The target is barrier-to-autointegration factor from Aquatica leii.

Target sequence: MQARRNISDEPMEDKPTNALPGIGDILSKRMKEQGFEKASQIYGQFLVLNRDYVRFENWMRENFEADRNNATKCYDALDLYFRNFGQK

Starting nanobody, numbered sequentially along the chain: QVQLVESGGGLAKPGGSLRLSCVATGTVSSLDAMGWYRQAPGKDRELVAEINGGGKKHYADSVKGRFTISRDDAKNAVYLQMSDLKSEDTAVYYCNIFNPGEDPDDDDYDEYWGQGTRVTVSS

Predicted structure:
């Protein structure tokens, strides 16, 4: 079994969007076309949406044609990242 | 193979109530998350409510306090109790069952959709 990407266990820095679980090359390209090039920008939007799963899922679907698998994997990674880094 | 059958849609007046049901048939050995989406004419399909395998519920802001999602694992069913209906709730409602895989580059997730049930709210 392949381990989960370790984005949630270390600082996000300048990592690209496809460093996030659930975001592959096709989705990353759609994100770049709308000005979202870095994982930190997706995390920023997650925070703007108040870390709400339904808001995040709908945002991903509406803006990037993300499916539920994309959004759920990405949300879970960002939520864990918030728990690891967002409080301190 | 999983097939989803929705029921309970129809015509309601503002302030009224409807209860949507979705029953999964076939091989449903690993349901993880169940949910309801809706699509109004001219709009994108949106997630309205979700209940995961642990029973945690999530709702869109527009339905919080008015809709309640629930599941019955013995019947492989998910329900959406809709109360205080508004004209804005008019849409086709779709049942969704989803089990995310652990790898974003892997095809091992499962997802199923119903055919939809129409809800119309008008006076």
């Amino acid at each position: 079994m392949q381990a989960r990407r370790n984005i949630s266990d270390e600082p996000m820095e300048d990592k690209p969007t496809n460093a996030l679980p659930g975001i592959g090359d096709i989705l990353s390209k759609r994100m770049k076309e709308q000005g979202f090039e870095k994982a930190s920008q997706i995390y920023g939007q997650f925070l703007v949406l108040n870390r709400d799963y339904v808001r995040f899922e709908n945002w991903m679907r509406e803006n990037f044609e993300a499916d539920r698998n994309n959004a759920t994997k990405c949300y879970d990674a960002l939520d864990l990242y918030f728990r690891n880094f967002g409080q301190k | 193979q999983v097939q989803l059958v929705e029921s309970g849609g129809g015509l309601a007046k503002p302030g009224g109530s409807l209860r949507l049901s979705c029953v999964a048939t076939g091989t449903v050995s690993s349901l993880d998350a169940m949910g309801w989406y809706r699509q109004a004419p001219g709009k994108d399909r949106e997630l309205v409510a979700e209940i995961n395998g642990g029973g945690k519920k999530h709702y869109a802001d527009s339905v919080k306090g008015r809709f309640t999602i629930s599941r019955d694992d013995a019947k492989n069913a998910v329900y959406l109790q809709m109360s205080d209906l508004k004209s804005e709730d008019t849409a086709v409602y779709y049942c969704n069952i989803f089990n995310p895989g652990e790898d974003p580059d892997d095809d091992d997730y499962d997802e199923y959709w119903g055919q939809g049930t129409r809800v119309t709210v008008s006076s």

All structures and outcomes are computed rather than measured, with changes in binding judged by a prediction model's score for each interface.

## Variant 1

G101Q/P104E is level with the starting design by the score, so the start remains the baseline. In the binder's CDR3, Gln101 gains a backbone hydrogen bond to target Lys73. Glu104 gives up the proline's packing against target Arg5 and only grazes Lys73, so the gain and loss may cancel.

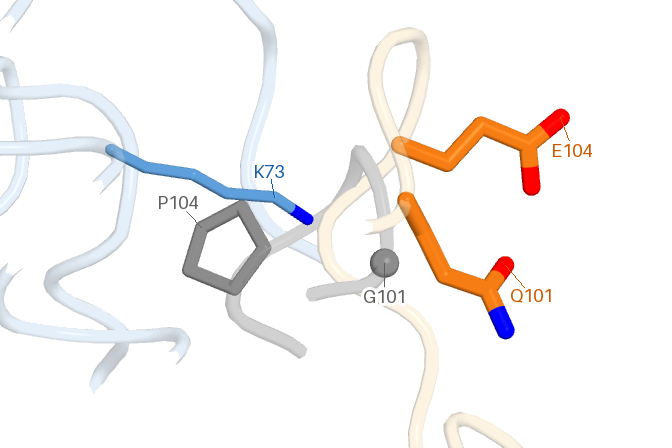
P104E and G101Q near target Lys73, with the old binder laid onto the new pose, old side chains gray, new ones orange and target residues blue. Throughout, dashed lines are the polar contacts of just the one model drawn; the text counts only contacts that most of the models share.

## Variant 2

By the score, H58K/N96T/G101S/D105L is far inferior to the baseline. Binder His58 originally rests against target Tyr53, Asn96 hydrogen-bonds to target Arg68, and Asp105 pairs with target Arg5. The variant has no reliable predicted placement, and no single substitution can be blamed.

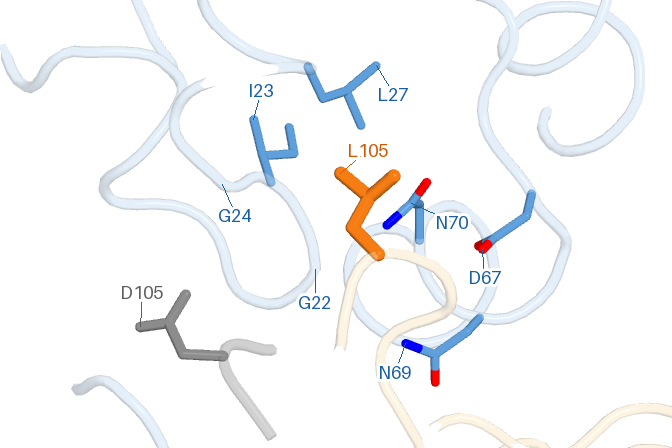
D105L laid onto the earlier pose, near target Gly22, Asp67 and Asn69.

## Variant 3

N96E is far superior by the score and becomes the baseline. In CDR3, the hydrogen bond from Asn96 to target Arg68 gives way to a salt bridge and packing from Glu96. Glutamate's extra reach and negative charge probably suit the arginine's positive guanidinium group better than a short, neutral amide does.

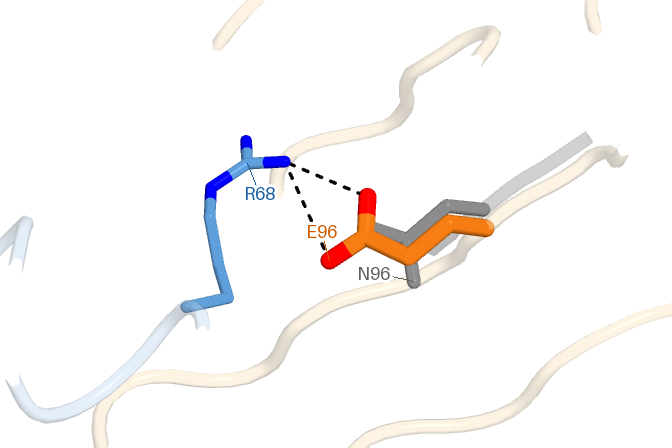
N96E beside target Arg68.

## Variant 4

D105Q/E111R proves far inferior by the score, and the binder cannot be placed with confidence. In the baseline, binder Asp105 lightly contacts target Arg5 and Pro21, while binder Glu111 skirts target Arg61, Asp67 and Arg68. Removing two negative charges and adding a positive one near these arginines may be unfavorable.

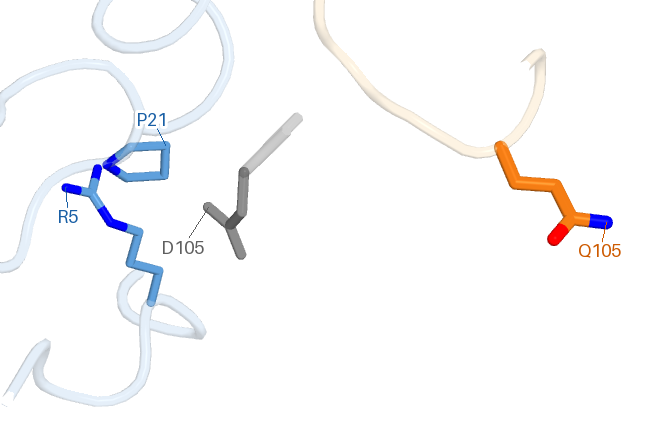
D105Q laid onto the earlier pose, near target Arg5 and Pro21.

## Variant 5

The score rates V28I/A33P/G53S/E96N inferior to the baseline. Binder Asn96 trades the salt bridge to target Arg68 for hydrogen bonds, and Pro33 in CDR1 adds packing and a backbone hydrogen bond to that arginine. Binder positions 28 and 53 still make no stable contact. The pose shifts, and CDR3 loses contacts with target Thr72 and Lys73. Neutral contacts with Arg68 apparently do not make up for these losses.

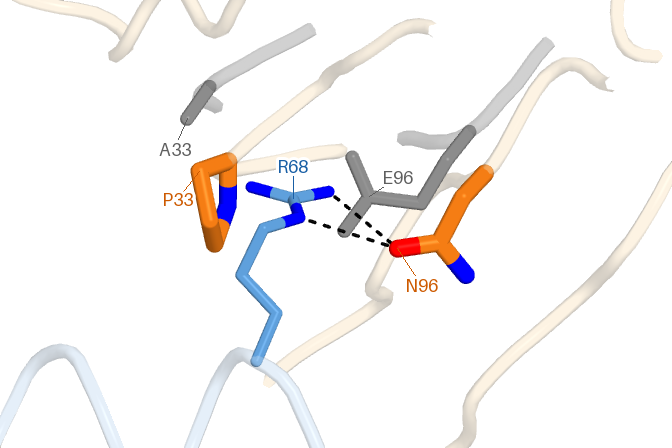
A33P and E96N around target Arg68.

## Variant 6

E50L/Y109D is inferior by the score. Glu50 in CDR2 packs against target Tyr53 and forms a salt bridge with Arg68, whereas Leu50 offers only packing against target Arg68 and Thr72. Binder Asp109 hydrogen-bonds to target Asn69 but brings a like charge close to target Asp67. The binder shifts, and its framework Tyr37 loses target Glu57. Either charge change could contribute.

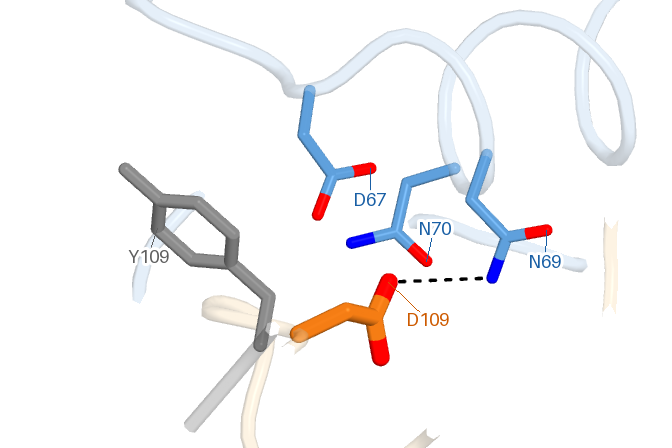
Y109D near target Asp67, Asn69 and Asn70, with the old binder laid onto the new pose.

## Variant 7

D32N/G54D/F98Y/P104D is superior by the score, and all four substitutions carry forward. Binder Tyr98 keeps the phenylalanine's packing against target Arg68, Asn69 and Thr72 and adds a hydrogen bond to Asn69, presumably through its hydroxyl. Binder Asp104 gains packing and a salt bridge with target Arg4, while binder positions 32 and 54 make no lasting contact. The CDR3 changes are plausible contributors, but neither is isolated.

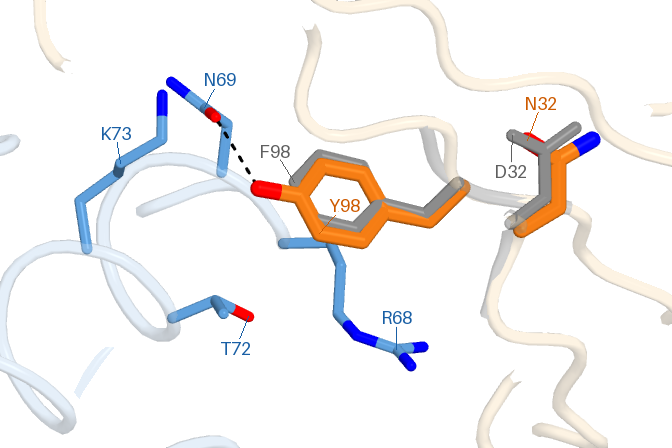
F98Y and D32N, with target Arg68, Asn69, Thr72 and Lys73.

## Variant 8

Y98R alone is far inferior by the score and yields no dependable pose. It replaces the ring lying against target Arg68, Asn69 and Thr72 with a flexible, positive side chain. Lost packing and repulsion from target Arg68 and Lys73 are possible causes.

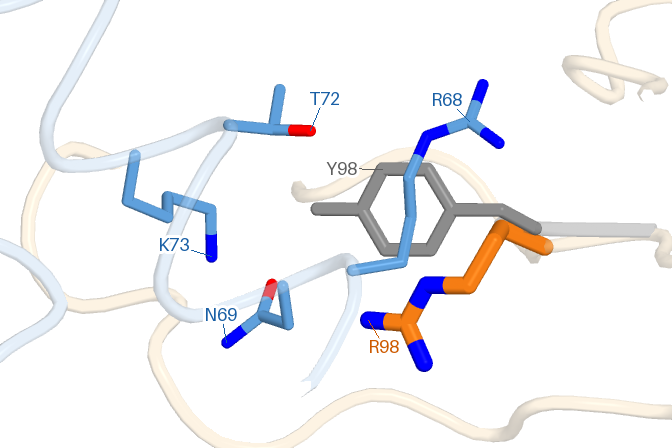
Y98R laid onto the earlier pose, near target Arg68, Asn69, Thr72 and Lys73.

## Variant 9

With L31K/H58F/E96N/Y98F, the design is far inferior by the score. Binder Asn96 reduces the salt bridge with target Arg68 to a hydrogen bond, and Phe98 keeps its packing but loses the hydrogen bond to target Asn69. Binder Phe58 gains packing against target Tyr53, while Lys31 stays unengaged. The two reversions probably dominate, consistent with the large effect of N96E alone.

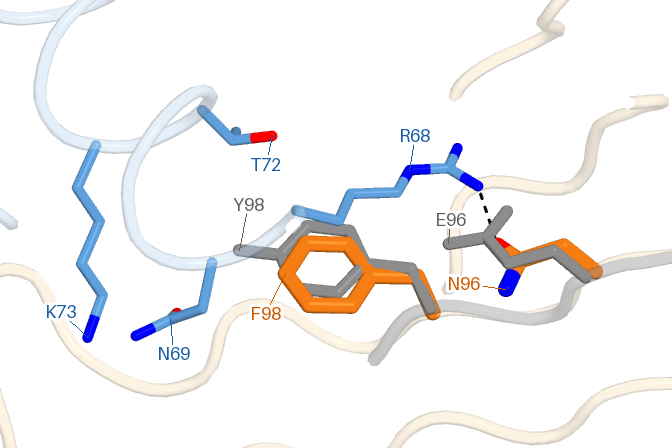
Y98F and E96N, with target Arg68, Asn69, Thr72 and Lys73.

## Variant 10

A33G/E50R/Y98W/D106G comes out far inferior by the score. Binder Arg50 forms a salt bridge with target Glu57 but puts a positive charge beside target Arg68, the glutamate's former partner. Binder Trp98 retains packing only with Arg68, and both glycines drop light contacts. The pose moves and framework Tyr37 loses contacts with target Glu57 and Arg61, suggesting that the new salt bridge comes at the wider interface's expense.

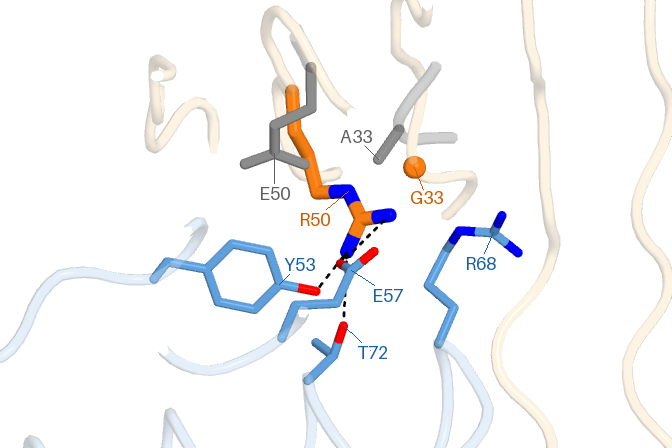
E50R and A33G, with target Tyr53, Glu57, Arg68 and Thr72.

## Variant 11

By the score, E96F/P100G/D103Y/D105E is far inferior. Binder Phe96 still lies against target Arg68 but cannot form a salt bridge, and Gly100 loses the proline's backbone hydrogen bond to target Lys73. Binder Tyr103 reaches target Thr72, and Glu105 makes a backbone hydrogen bond to Lys73. The lost charge pair and a looser CDR3 may outweigh these additions.

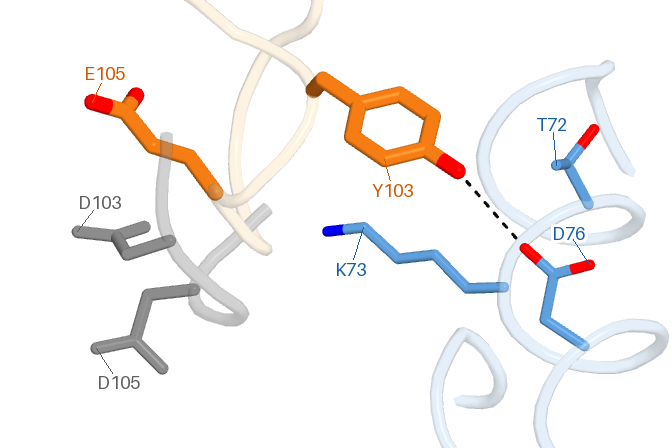
D103Y and D105E near target Thr72, Lys73 and Asp76, with the old binder laid onto the new pose.

## Variant 12

E50V/Y98W/D104Q/D106S is far inferior to the baseline by the score. Binder Val50 and Gln104 lose the salt bridges to target Arg68 and Arg4, respectively, while Ser106 remains peripheral. The bulkier Trp98 hydrogen-bonds to target Thr72 instead of Asn69. The binder also repositions, breaking the hydrogen bonds from its Tyr37 to target Glu57 and Arg61, so several losses probably combine.

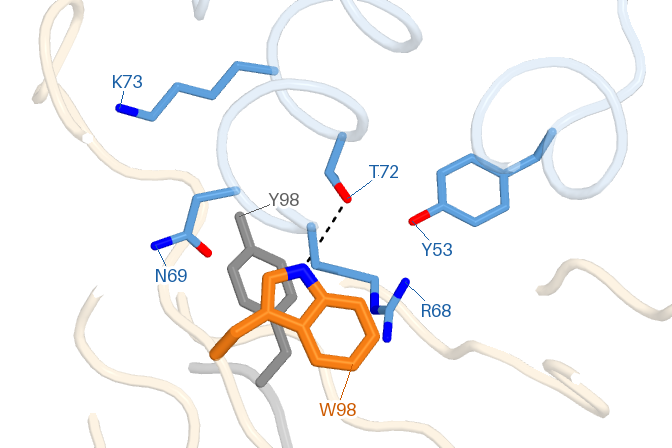
Y98W among target Tyr53, Arg68, Asn69, Thr72 and Lys73.

## Variant 13

The score finds Y98H/D105N far inferior, and the predicted placement is uncertain. Binder Asp105 has no stable target contact in the baseline, which points tentatively to position 98. Histidine's smaller, more polar ring may not reproduce tyrosine's fit against target Arg68, Asn69 and Thr72.

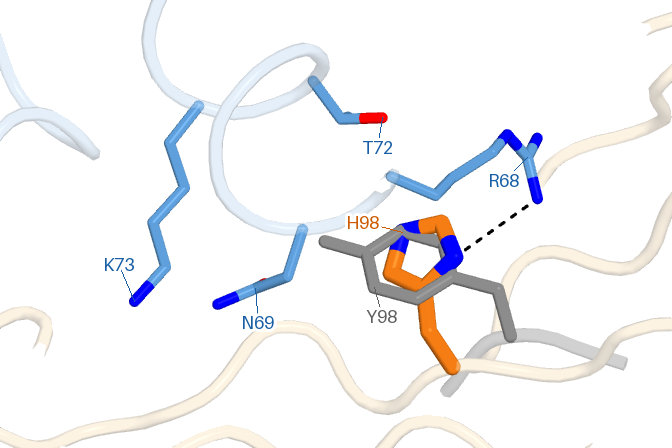
Y98H near target Arg68, Asn69, Thr72 and Lys73.

## Variant 14

On its own, Y98N is far inferior by the score. Binder Asn98 keeps a hydrogen bond to target Asn69 and packing against Arg68, but no longer packs against Asn69 or Thr72. The pose shifts, and framework Leu47 loses target Tyr53. The hydrogen bond seems insufficient without the ring's broad surface.

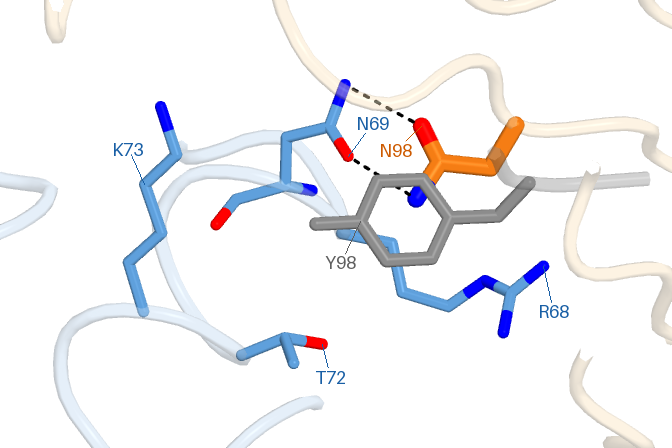
Y98N beside target Arg68, Asn69, Thr72 and Lys73.

## Variant 15

Y59I/Y98S is inferior by the score. Binder position 59 only brushes target Val54 with either side chain, while the small Ser98 scarcely reaches target Arg68 and Asn69. Lost ring packing is the likely cost. New backbone hydrogen bonds from binder Ala33 and Asn99 to those two residues may explain why the decline is milder than with Y98N.

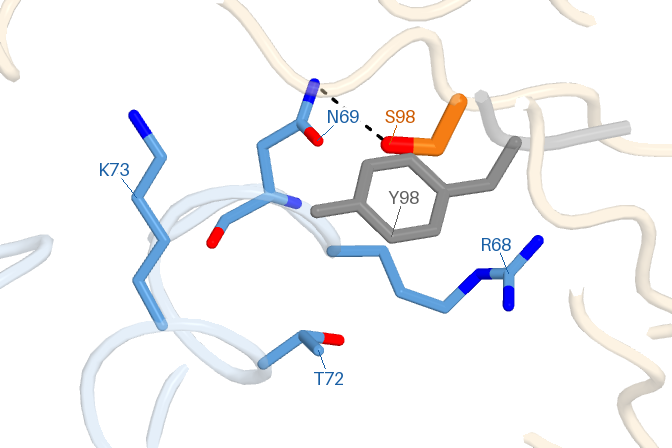
Y98S near target Arg68, Asn69, Thr72 and Lys73.

## Variant 16

Y59I/D106G is far inferior by the score. Binder Ile59 remains marginal, and Gly106 loses only faint contacts with target Gly22 and Lys73. Elsewhere, binder Tyr37 loses a hydrogen bond to target Arg68, and the backbone bond to Lys73 passes from binder Pro100 to Asp103. These contacts do not readily explain so large a decline, though glycine may loosen CDR3.

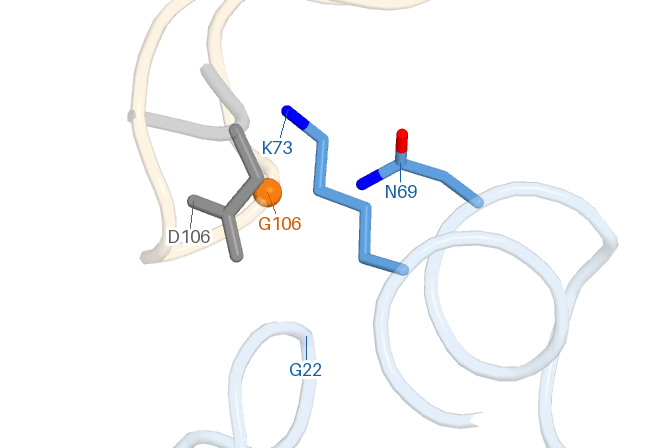
D106G near target Gly22, Asn69 and Lys73.

## Variant 17

E50W/D104E/D106G/Y109F ranks as far inferior by the score, with no trustworthy pose. Binder Trp50 cannot keep the salt bridge to target Arg68, and Phe109 lacks the hydroxyl that probably bonds to target Asp67. Binder Glu104 lengthens the acid paired with target Arg4, and Gly106 removes a peripheral one. Their effects cannot be separated.

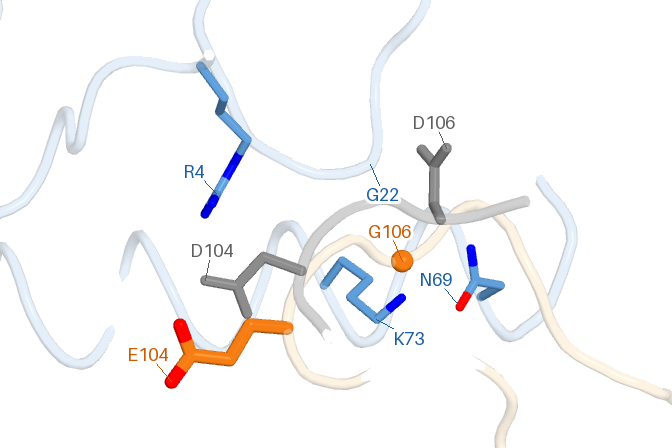
D106G and D104E laid onto the earlier pose, near target Arg4, Gly22, Asn69 and Lys73.

## Variant 18

V28L/N52R is superior by the score and becomes the baseline. In CDR2, Asn52 makes no stable contact, whereas the longer, positive Arg52 forms a salt bridge with target Asp76. Binder Glu50 also gains packing against target Arg68. Since binder position 28 stays unengaged, the new charge pair is the likelier cause, although it is not tested alone.

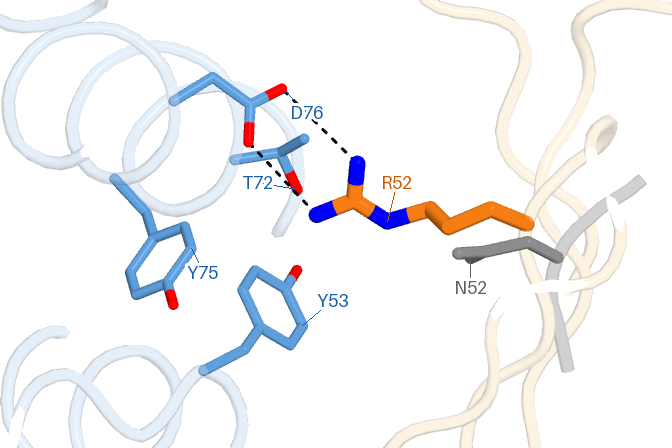
N52R with target Tyr53, Thr72, Tyr75 and Asp76.

## Final design

The best design is variant 18, which carries V28L/D32N/N52R/G54D/N96E/F98Y/P104D relative to the start. It is far superior to the starting design by the score, and its interface is predicted with confidence.

Final sequence: QVQLVESGGGLAKPGGSLRLSCVATGTLSSLNAMGWYRQAPGKDRELVAEIRGDGKKHYADSVKGRFTISRDDAKNAVYLQMSDLKSEDTAVYYCEIYNPGEDDDDDDYDEYWGQGTRVTVSS

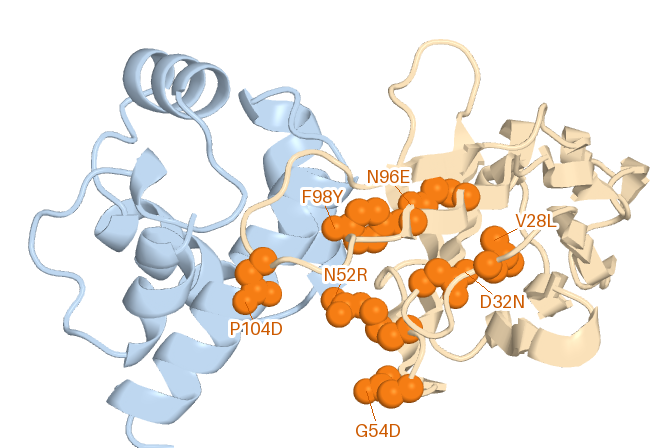
The final complex, with the target pale blue, the binder pale orange and side chains that differ from the start as orange spheres.

## What the predictions favor

The predictions favor acidic side chains around target Arg68, supplied by binder Glu50 and Glu96. The evidence is clearest for Glu96, since position 50 changes only alongside others. At binder position 98 they favor tyrosine, which combines packing across target Arg68, Asn69 and Thr72 with a hydrogen bond. Positive charge appears useful at binder position 52, where arginine reaches target Asp76.

The framework carries much of the remaining modelled interface. Binder Tyr37 meets target Glu57 and Arg61, and the hydrophobic Leu47 covers target Tyr53 and Val54. Binder Asp61 and Lys64 pair with target Arg55 and Asp52, respectively, though none of these framework positions is varied. In CDR3, Pro100 and Tyr109 provide hydrogen bonds to target Lys73 and Asp67, the former through the backbone.

The predictions disfavor removing the acids at binder positions 50 and 96, adding positive charge near target Arg68, and replacing binder Tyr98 with smaller, bulkier or charged residues. Every variant that introduces glycine at binder position 100 or 106 is also far inferior, although always with other substitutions present. New contacts are not enough in themselves, since every variant that visibly shifts the pose gains some and is still inferior by the score.